# Substitutions in a helical minibinder against a bacterial carboxypeptidase-like regulatory domain

The surface covered by the binder was made up of loops, in which exposed hydrophobic side chains lay among accessible backbone groups and acidic residues. It belonged to a bacterial carboxypeptidase-like regulatory domain-containing protein, of which the sequence used here may represent a single domain. None of the binders described was made or assayed, and both the structures and the effects on binding are computational predictions.

Target sequence: MLCITALSMTLVQAQERTYSGVVKGSDGQPIIGASVEVVGTTVGTSTGLDGDYTIKANQGSKIKFSFLGTKSVTVTAGGSTTINVTLEDDAMGLDEVVVVAFGSTKKKDLTG

Starting minibinder, 72 residues: SEEARIVRRFLRKRKNLMKQMYKVRDFMREYKDDEKKYAQIKAEMDNLLDLLKLLWEDFREDMEEAREAARQ

A model of the two together, with the target as the first chain:
């Protein structure tokens, strides 16, 4: 009766893809340094000068987009590899901790 | 309220930092073919992003203190 669950987990792990896109604010300007992360993993990056990002994620994974003082947006990584996001300002930003990371690597800036 | 004032102050400071970041971005584009100046200008962008992180941390601390005081 539980065999179906094991097969479902195997299929979810089969497809890694490179997702890319642009993150903008409600004013239409690209957000520099927004956080882009794959939920439940240590994989993450930040947006560049044009609000652009590139991140590897398994299809079906959730990708979270956040920036300081905005409401985070989570998108399921689907068949389309282009994901564009608009983040709205949120004056109540206390319920979210946003980590602004540069370099998109596990740099250990804390080596200092 | 105190929390409302703290939120307004954060949003103002974030707006000012983001304005500076857009100016630095424009300089990075202007000097994209000068590797040395581009690296120097990029370091300024990195510094502005560090300041934004510090601003967020100060905001969180101020809001936590305001919540503590309101419980008194």
């Amino acid at each position: 009766m539980l065999c179906i669950t094991a097969l479902s987990m195997t299929l979810v792990q089969a497809q890694e893809r490179t997702y890319s896109g642009v993150v903008k604010g409600s004013d239409g300007q690209p957000i520099i340094g927004a956080s882009v992360e794959v939920v439940g993993t240590t994989v993450g990056t930040s947006t560049g000068l044009d609000g652009d990002y590139t991140i590897k994620a398994n299809q079906g994974s959730k990708i979270k987009f956040s920036f300081l003082g905005t409401k985070s947006v989570t998108v399921t990584a689907g068949g389309s590899t282009t994901i564009n996001v608009t983040l709205e300002d949120d004056a109540m930003g206390l319920d979210e901790v946003v980590v602004v990371a540069f370099g998109s690597t596990k740099k250990k800036d804390l080596t200092g | 309220s105190e929390e409302a004032r703290i939120v307004r102050r954060f949003l103002r400071k974030r707006k000012n930092l983001m304005k500076q970041m857009y100016k630095v971005r424009d300089f990075m584009r202007e000097y994209k073919d000068d590797e040395k100046k581009y690296a120097q200008i990029k370091a300024e962008m990195d510094n502005l992003l560090d300041l934004l992180k510090l601003l967020w941390e100060d905001f969180r601390e101020d809001m936590e203190e305001a919540r503590e005081a309101a419980r008194q």

In the starting model, helix 1 of the binder ran across these loops. Its F10, R14 and M18 met the target segment F67–G69, with R14 also reaching target D89. Further along, binder M21, Y22 and R25 gathered around target I32, while binder M28 and R29 met target L49 and D50, respectively. Helix 2 placed M45 against target I32, L52 against target F67 and L68, and W56 against target L68. Each variant was derived from and compared with the best design up to that point, termed the baseline.

## Variant 1: W56→R

Binder W56, which rested against target L68, was replaced with arginine. The substitution was predicted to be severely damaging, and the baseline was kept. The variant could not be placed reliably on the target. A charged, flexible side chain was probably a poor replacement for the broad indole ring as a cover for leucine.

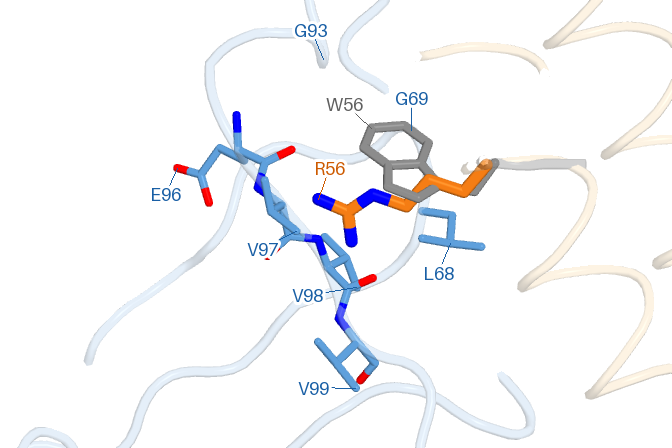
Binder W56→R near target L68, G69 and G93, with the old side chain in gray, the new one in orange and target residues in blue. These views use one predicted model apiece and draw its polar contacts as dashes; only those that persist from model to model count as bonds in the text.

## Variant 2: F10→Y

On helix 1, binder F10 lay against target G69, and tyrosine added a hydroxyl to its ring. Predicted affinity decreased, so phenylalanine was retained. No dependable binding geometry emerged to show why. Glycine allows a ring to approach the backbone closely, and there may have been neither room nor a hydrogen-bonding partner for the hydroxyl.

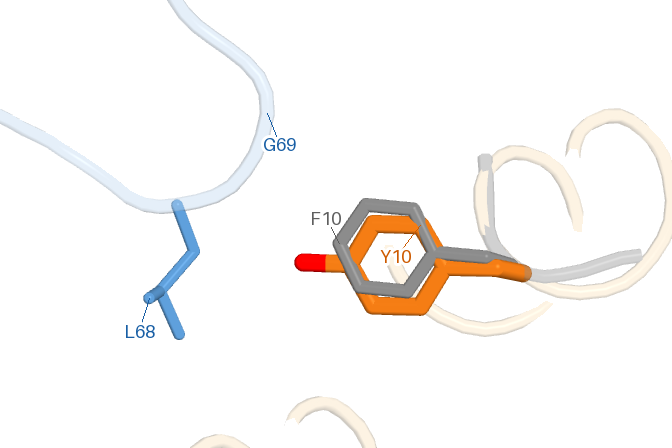
Binder F10→Y beside target L68 and G69.

## Variant 3: V7→A

Binder V7, near the start of helix 1, had no persistent contact with the target. Shortening it to alanine was predicted to be highly advantageous, and this variant became the baseline.

The binder shifted on the target, and A7 settled against target A91. Binder L11 and F59 also gained contact with A91, while binder M45 parted from target I32. The small methyl group plausibly let this end of the binder approach more closely than the branched valine had. Alanine also favors helix formation more than valine does, which may have contributed.

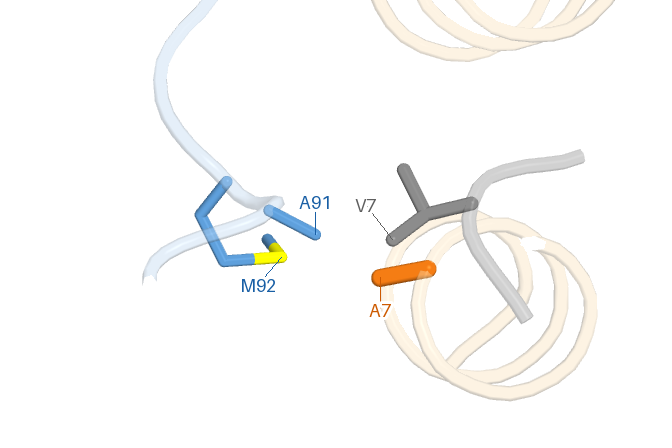
Binder V7→A with target A91 and M92.

## Variant 4: Y22→V

Binder Y22 lay against target Q29 and I32 and formed a hydrogen bond to the backbone of target P30. Valine in its place was computed to be strongly unfavorable and was not carried forward. V22 made no lasting contact, and the binder moved from its previous position. Valine presumably lacked the reach to replace the ring, and its side chain could not supply the hydrogen bond.

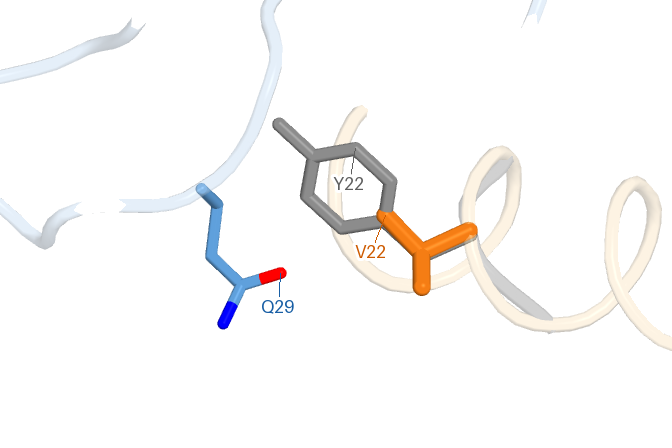
Binder Y22→V near target Q29, with the two designs overlaid.

## Variant 5: W56→R

Arginine was next introduced at binder position 56 in the baseline carrying A7, where the tryptophan still touched target L68. Predicted affinity decreased sharply, and the baseline stood. Once more the model gave no trustworthy placement, suggesting that the new contacts around target A91 could not compensate for the missing ring.

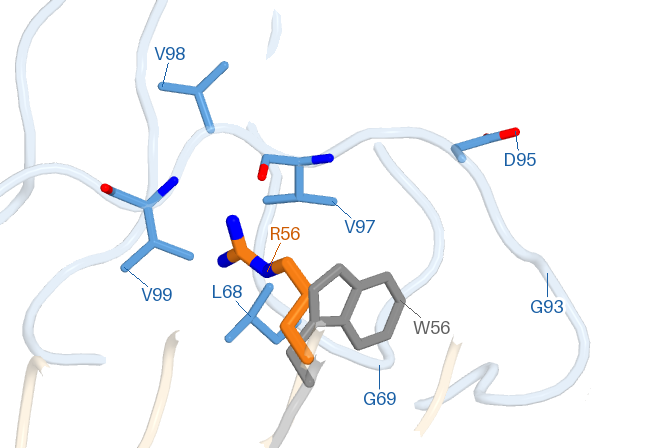
Binder W56→R with target L68, G69, G93 and D95.

## Variant 6: A4→E, M18→R and K53→E

Three binder positions changed together. On helix 1, A4 had no regular partner and M18 lay against target F67, while K53 on helix 2 only grazed target L68. The combination was predicted to be helpful, and all three substitutions entered the baseline.

R18 preserved the contact with target F67 and added a salt bridge to target D27 and a hydrogen bond to the backbone of target P30. E4 brushed target M92, and E53 met target V99. Elsewhere, binder K42 reached target F102, binder M45 returned to target I32, and binder W56 extended to target G69. Arginine seemed well matched to its site, since its aliphatic stem can cover a ring while its charged tip binds polar groups. No substitution was examined alone, however, so the gain could be assigned only to the set.

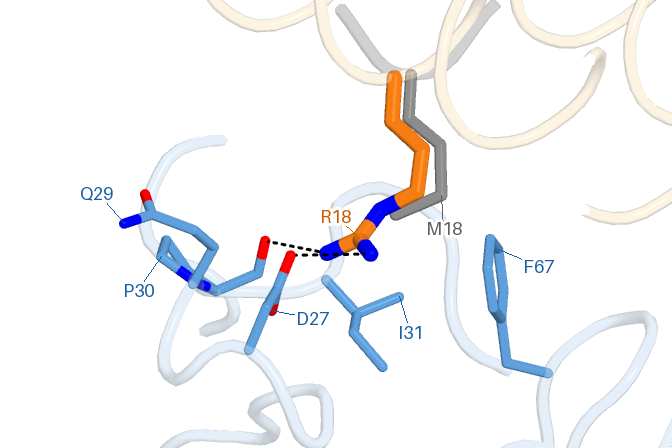
Binder M18→R among target D27, Q29, P30, I31 and F67.

## Variant 7: E3→Y, R25→L and R29→N

These substitutions all lay on helix 1. Binder E3 had marginal contact with target M92, binder R25 lay across target I32 and L49, and binder R29 formed a salt bridge with target D50. Together the changes were predicted to be very harmful, and none was kept.

The binder adopted a different arrangement on the target, in which none of the new side chains held a consistent contact. Removing both arginines may have released the helix from the region of target L49 and D50, although this variant could not separate the three effects.

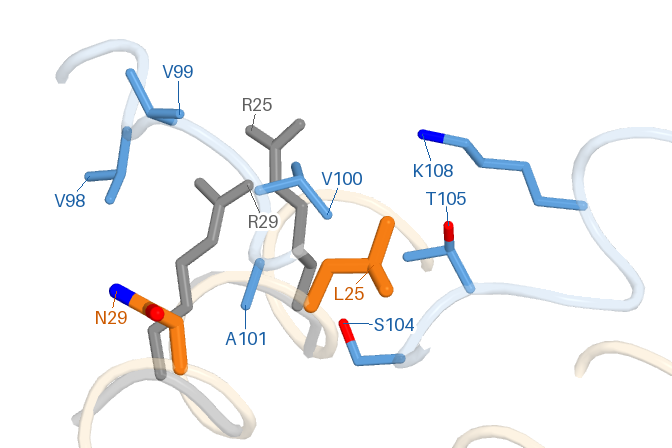
Binder R25→L and R29→N in an overlay of the two designs, with target V98–A101, S104, T105 and K108.

## Variant 8: I41→A

Binder I41, on helix 2, had no sustained contact with the target. Its replacement by alanine was predicted to be tolerated but brought no clear gain, leaving the baseline unchanged. A41 likewise found no partner. The contacts of binder K42 with target F102 and of binder W56 with target G69 disappeared, which suggested that neither contributed much.

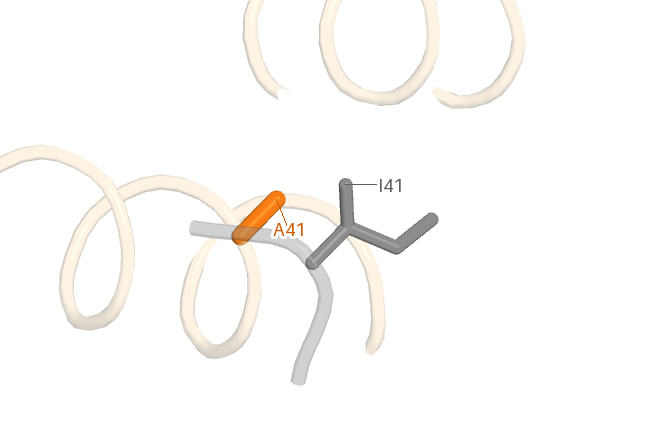
Binder I41→A, with no target residue near enough to be drawn.

## Variant 9: E53→D

Binder E53 touched target V99, and aspartate offered the same charge on a shorter side chain. Predicted affinity was essentially unchanged, and glutamate stayed in the baseline. D53 only skimmed target L68, and binder K42 lost its contact with target F102. Reaching target V99 therefore appeared to be dispensable.

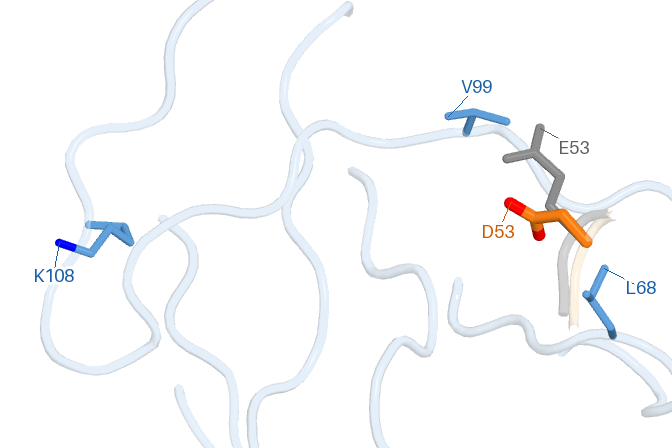
Binder E53→D with target L68, V99 and K108.

## Variant 10: R14→A

Binder R14 leaned on target F67, donated a hydrogen bond to the backbone of target L68 and paired with the charge of target D89. Truncation to alanine was predicted to be highly damaging, and arginine was retained. The variant had no well-defined position on the target. A methyl group could not span these partners, so the substitution probably removed a central anchor linking separate target loops.

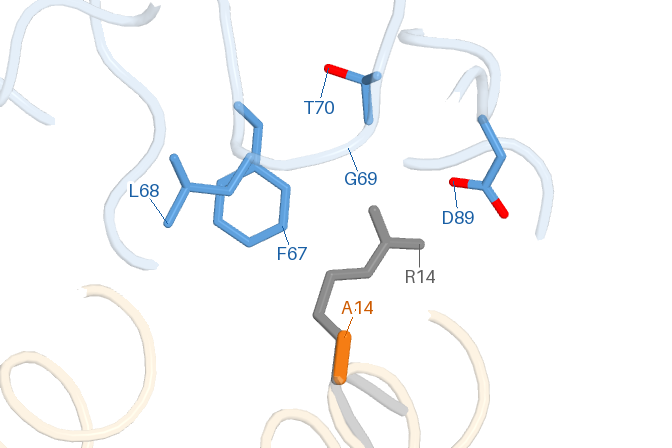
Binder R14→A with target F67–T70 and D89.

## Variant 11: R25→G

Binder R25, which covered target I32 and L49, was changed to glycine. The result was computed to be strongly unfavorable and was set aside. G25 held no contact, and the binder slipped, separating its F10, R14 and K42 from target L68, F67 and F102, respectively.

Glycine may have destabilized the helix. However, the helix-compatible leucine had also failed to maintain these contacts in variant 7, albeit alongside other changes. An explanation consistent with both variants was that the site needed the long reach of arginine.

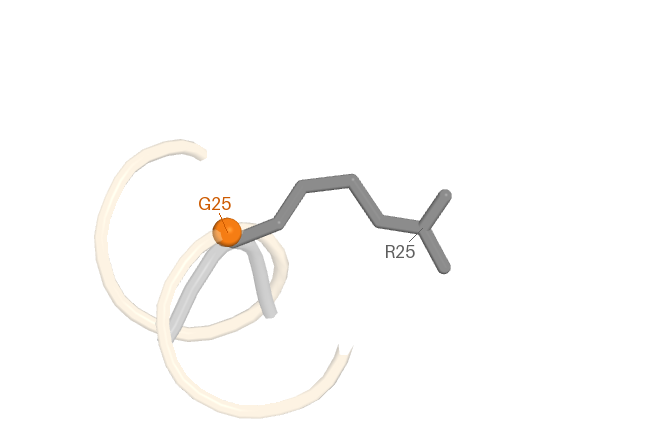
Binder R25→G in an overlay of the two designs.

## Variant 12: E53→P, M63→F and R67→F

On helix 2, binder E53 contacted target V99, binder M63 lay against target L94, and binder R67 formed a hydrogen bond to the backbone of target M92. With all three replaced, predicted affinity decreased greatly, and the baseline was kept.

The binder docked differently, with none of the new residues steadily engaged. Proline could have distorted the helix, phenylalanine at position 63 could have fitted less well than the flexible methionine, and the ring at position 67 offered no hydrogen-bond donor. This variant did not distinguish among those possibilities.

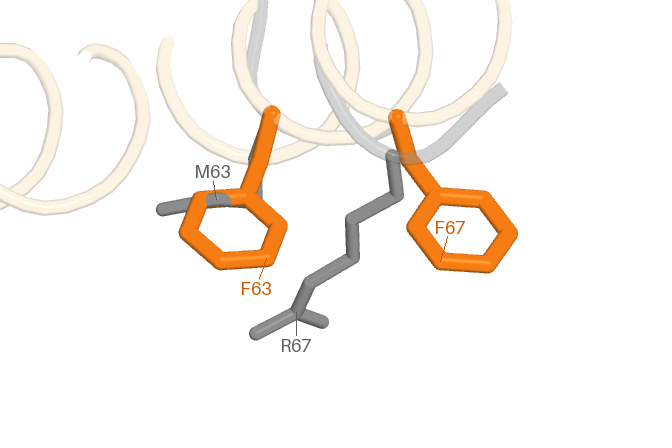
Binder M63→F and R67→F, with the two designs superposed.

## Variant 13: R67→F

Phenylalanine was then introduced alone in place of binder R67, the partner of the target M92 backbone. This single substitution was predicted to be very harmful and was not adopted. The binding arrangement again changed, leaving binder F67 without a stable partner.

The substitution was thus sufficient for a large predicted loss, although that did not clear the other two changes in variant 12. The hydrogen bond from arginine probably helped to hold the end of helix 2 in register with the target loop.

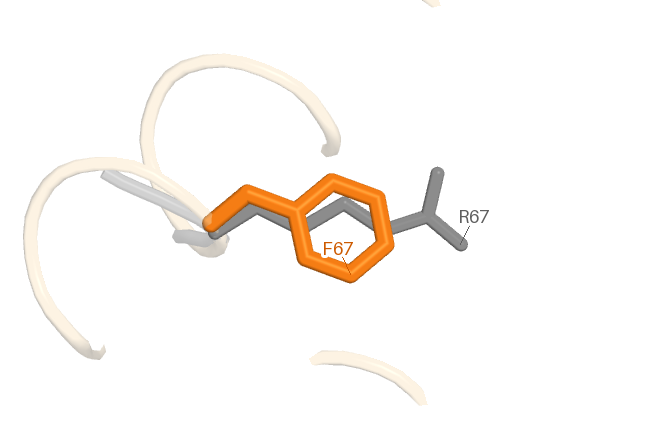
Binder R67→F, with the two designs superposed.

## Variant 14: M45→E

Binder M45 belonged to the cluster around target I32. Glutamate here was computed to be highly unfavorable, and methionine remained. No reliable complex was obtained. Because variant 3 had improved despite losing the contact between these residues, lost packing alone seemed an insufficient explanation. The cost of placing a negative charge in a hydrophobic cluster was a likelier cause.

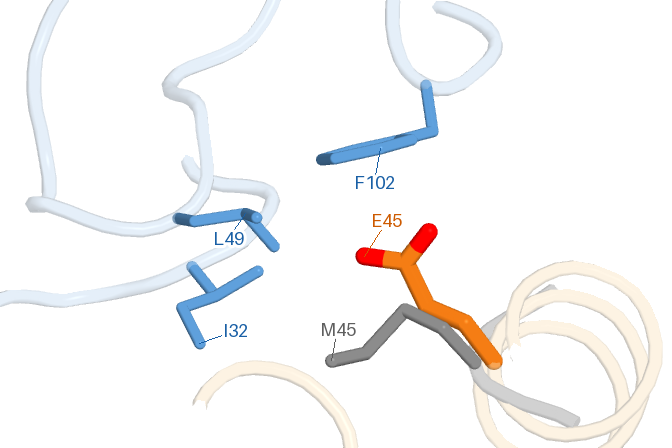
Binder M45→E with target I32, L49 and F102.

## Variant 15: W56→R

In the current baseline, binder W56 contacted target G69 and L94 as well as L68. Exchanging it for arginine was predicted to be severely damaging, and the baseline was unchanged. The binder again lacked a credible placement. The same result in three backgrounds supported the inference that this site called for a large hydrophobic surface, which arginine could not provide.

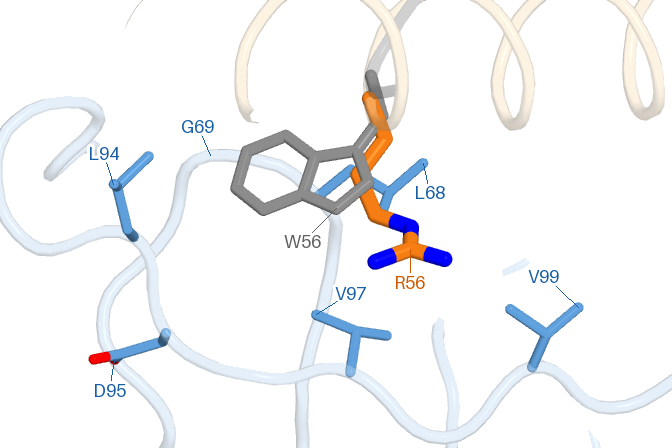
Binder W56→R among target L68, G69, L94 and D95.

## Variant 16: K36→V

Binder K36, early in helix 2, made no persistent contact with the target. Valine was predicted to be harmless, though it offered no advantage and was not carried forward. V36 also stayed out of the interface, which probably explained why the loss of charge and the added branching mattered so little.

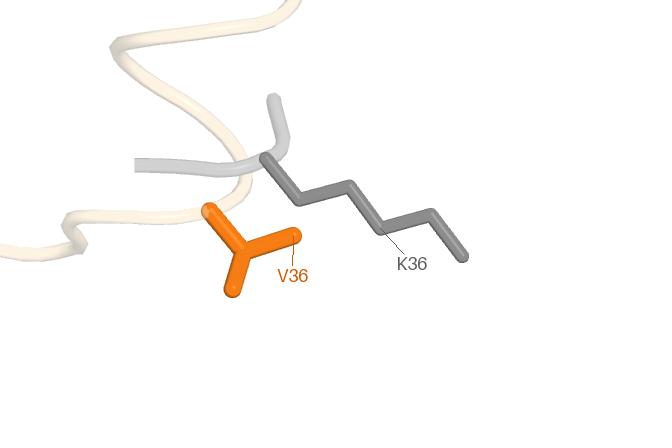
Binder K36→V, with no target residue within drawing range.

## Variant 17: R29→A

Binder R29, the salt-bridge partner of target D50, was shortened to alanine. Predicted affinity remained about the same, and the baseline kept its arginine. A29 no longer engaged the target. Salt bridges at the edge of an interface often contribute little because water competes for both charges, and that may have applied here. The result also pointed to R25→L as a likelier source of the loss in variant 7, although neither E3→Y nor R29→N had been examined alone.

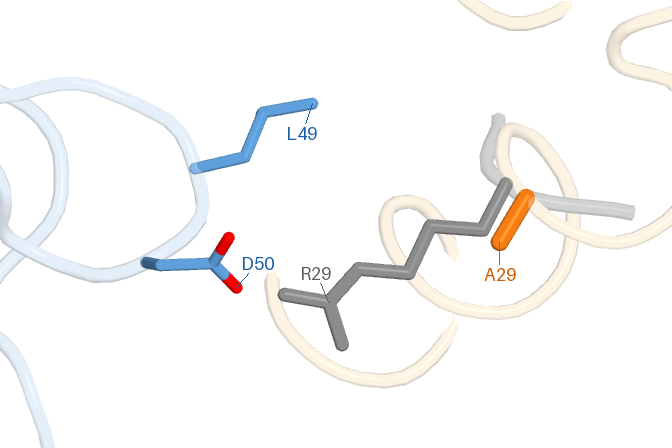
Binder R29→A beside target L49 and D50.

## Variant 18: F59→H

Binder F59, on helix 2, rested against target A91 and L94. Histidine at this position was predicted to be advantageous, and the variant became the baseline.

H59 stayed against target A91 and formed a hydrogen bond to its backbone, while giving up target L94. On helix 1, binder E3 and E4 closed onto target M92, and binder A7 renewed its contact with target A91. Binder K42 lost touch with target F102. The smaller, polar ring probably suited this loop because it could satisfy a backbone group while still presenting a flat face for packing.

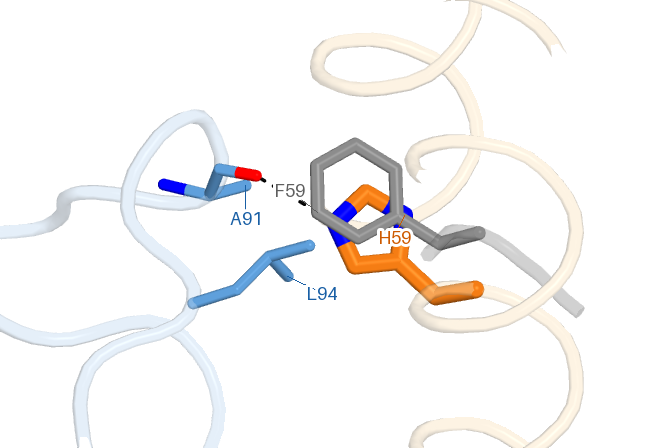
Binder F59→H with target A91 and L94.

## The design carrying A4→E, V7→A, M18→R, K53→E and F59→H

Variant 18 was the best design overall. Its predicted binding was far better than that of the starting design, and its interface was modelled with confidence.

Final sequence: SEEERIARRFLRKRKNLRKQMYKVRDFMREYKDDEKKYAQIKAEMDNLLDLLELLWEDHREDMEEAREAARQ

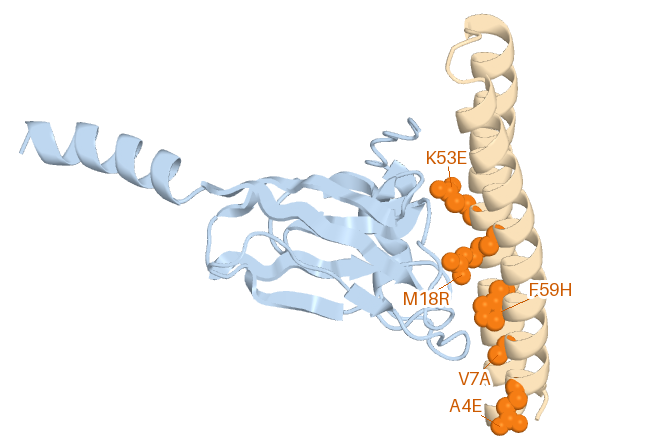
The whole final complex, with the target in pale blue, the binder in pale orange and the side chains that differ from the start as orange spheres.

The predictions favored a binder that covered the target's exposed hydrophobic residues while forming hydrogen bonds to the neighboring loop backbones. Around target F67–G69, this meant a large aromatic residue at binder position 56, phenylalanine in preference to tyrosine at 10, and arginine at 14 to reach target D89. Binder R18 made a similar mixture of contacts, though its benefit was seen only in combination. Around target I32 and L49, the preferred binder residues were tyrosine at 22, the long arginine at 25 and the nonpolar methionine at 45. Along target A91–L94, the models favored a small residue at binder position 7 and side chains able to bond to backbone, namely histidine at 59 and arginine at 67.

The predictions argued against introducing charge at binder positions 45 and 56, shortening the side chains at 14, 22 and 25, and placing a nonpolar ring at 67. Binder positions 29, 36 and 41 accepted the single substitutions tried, as did position 53 with aspartate, and these appeared to offer the most freedom for further design.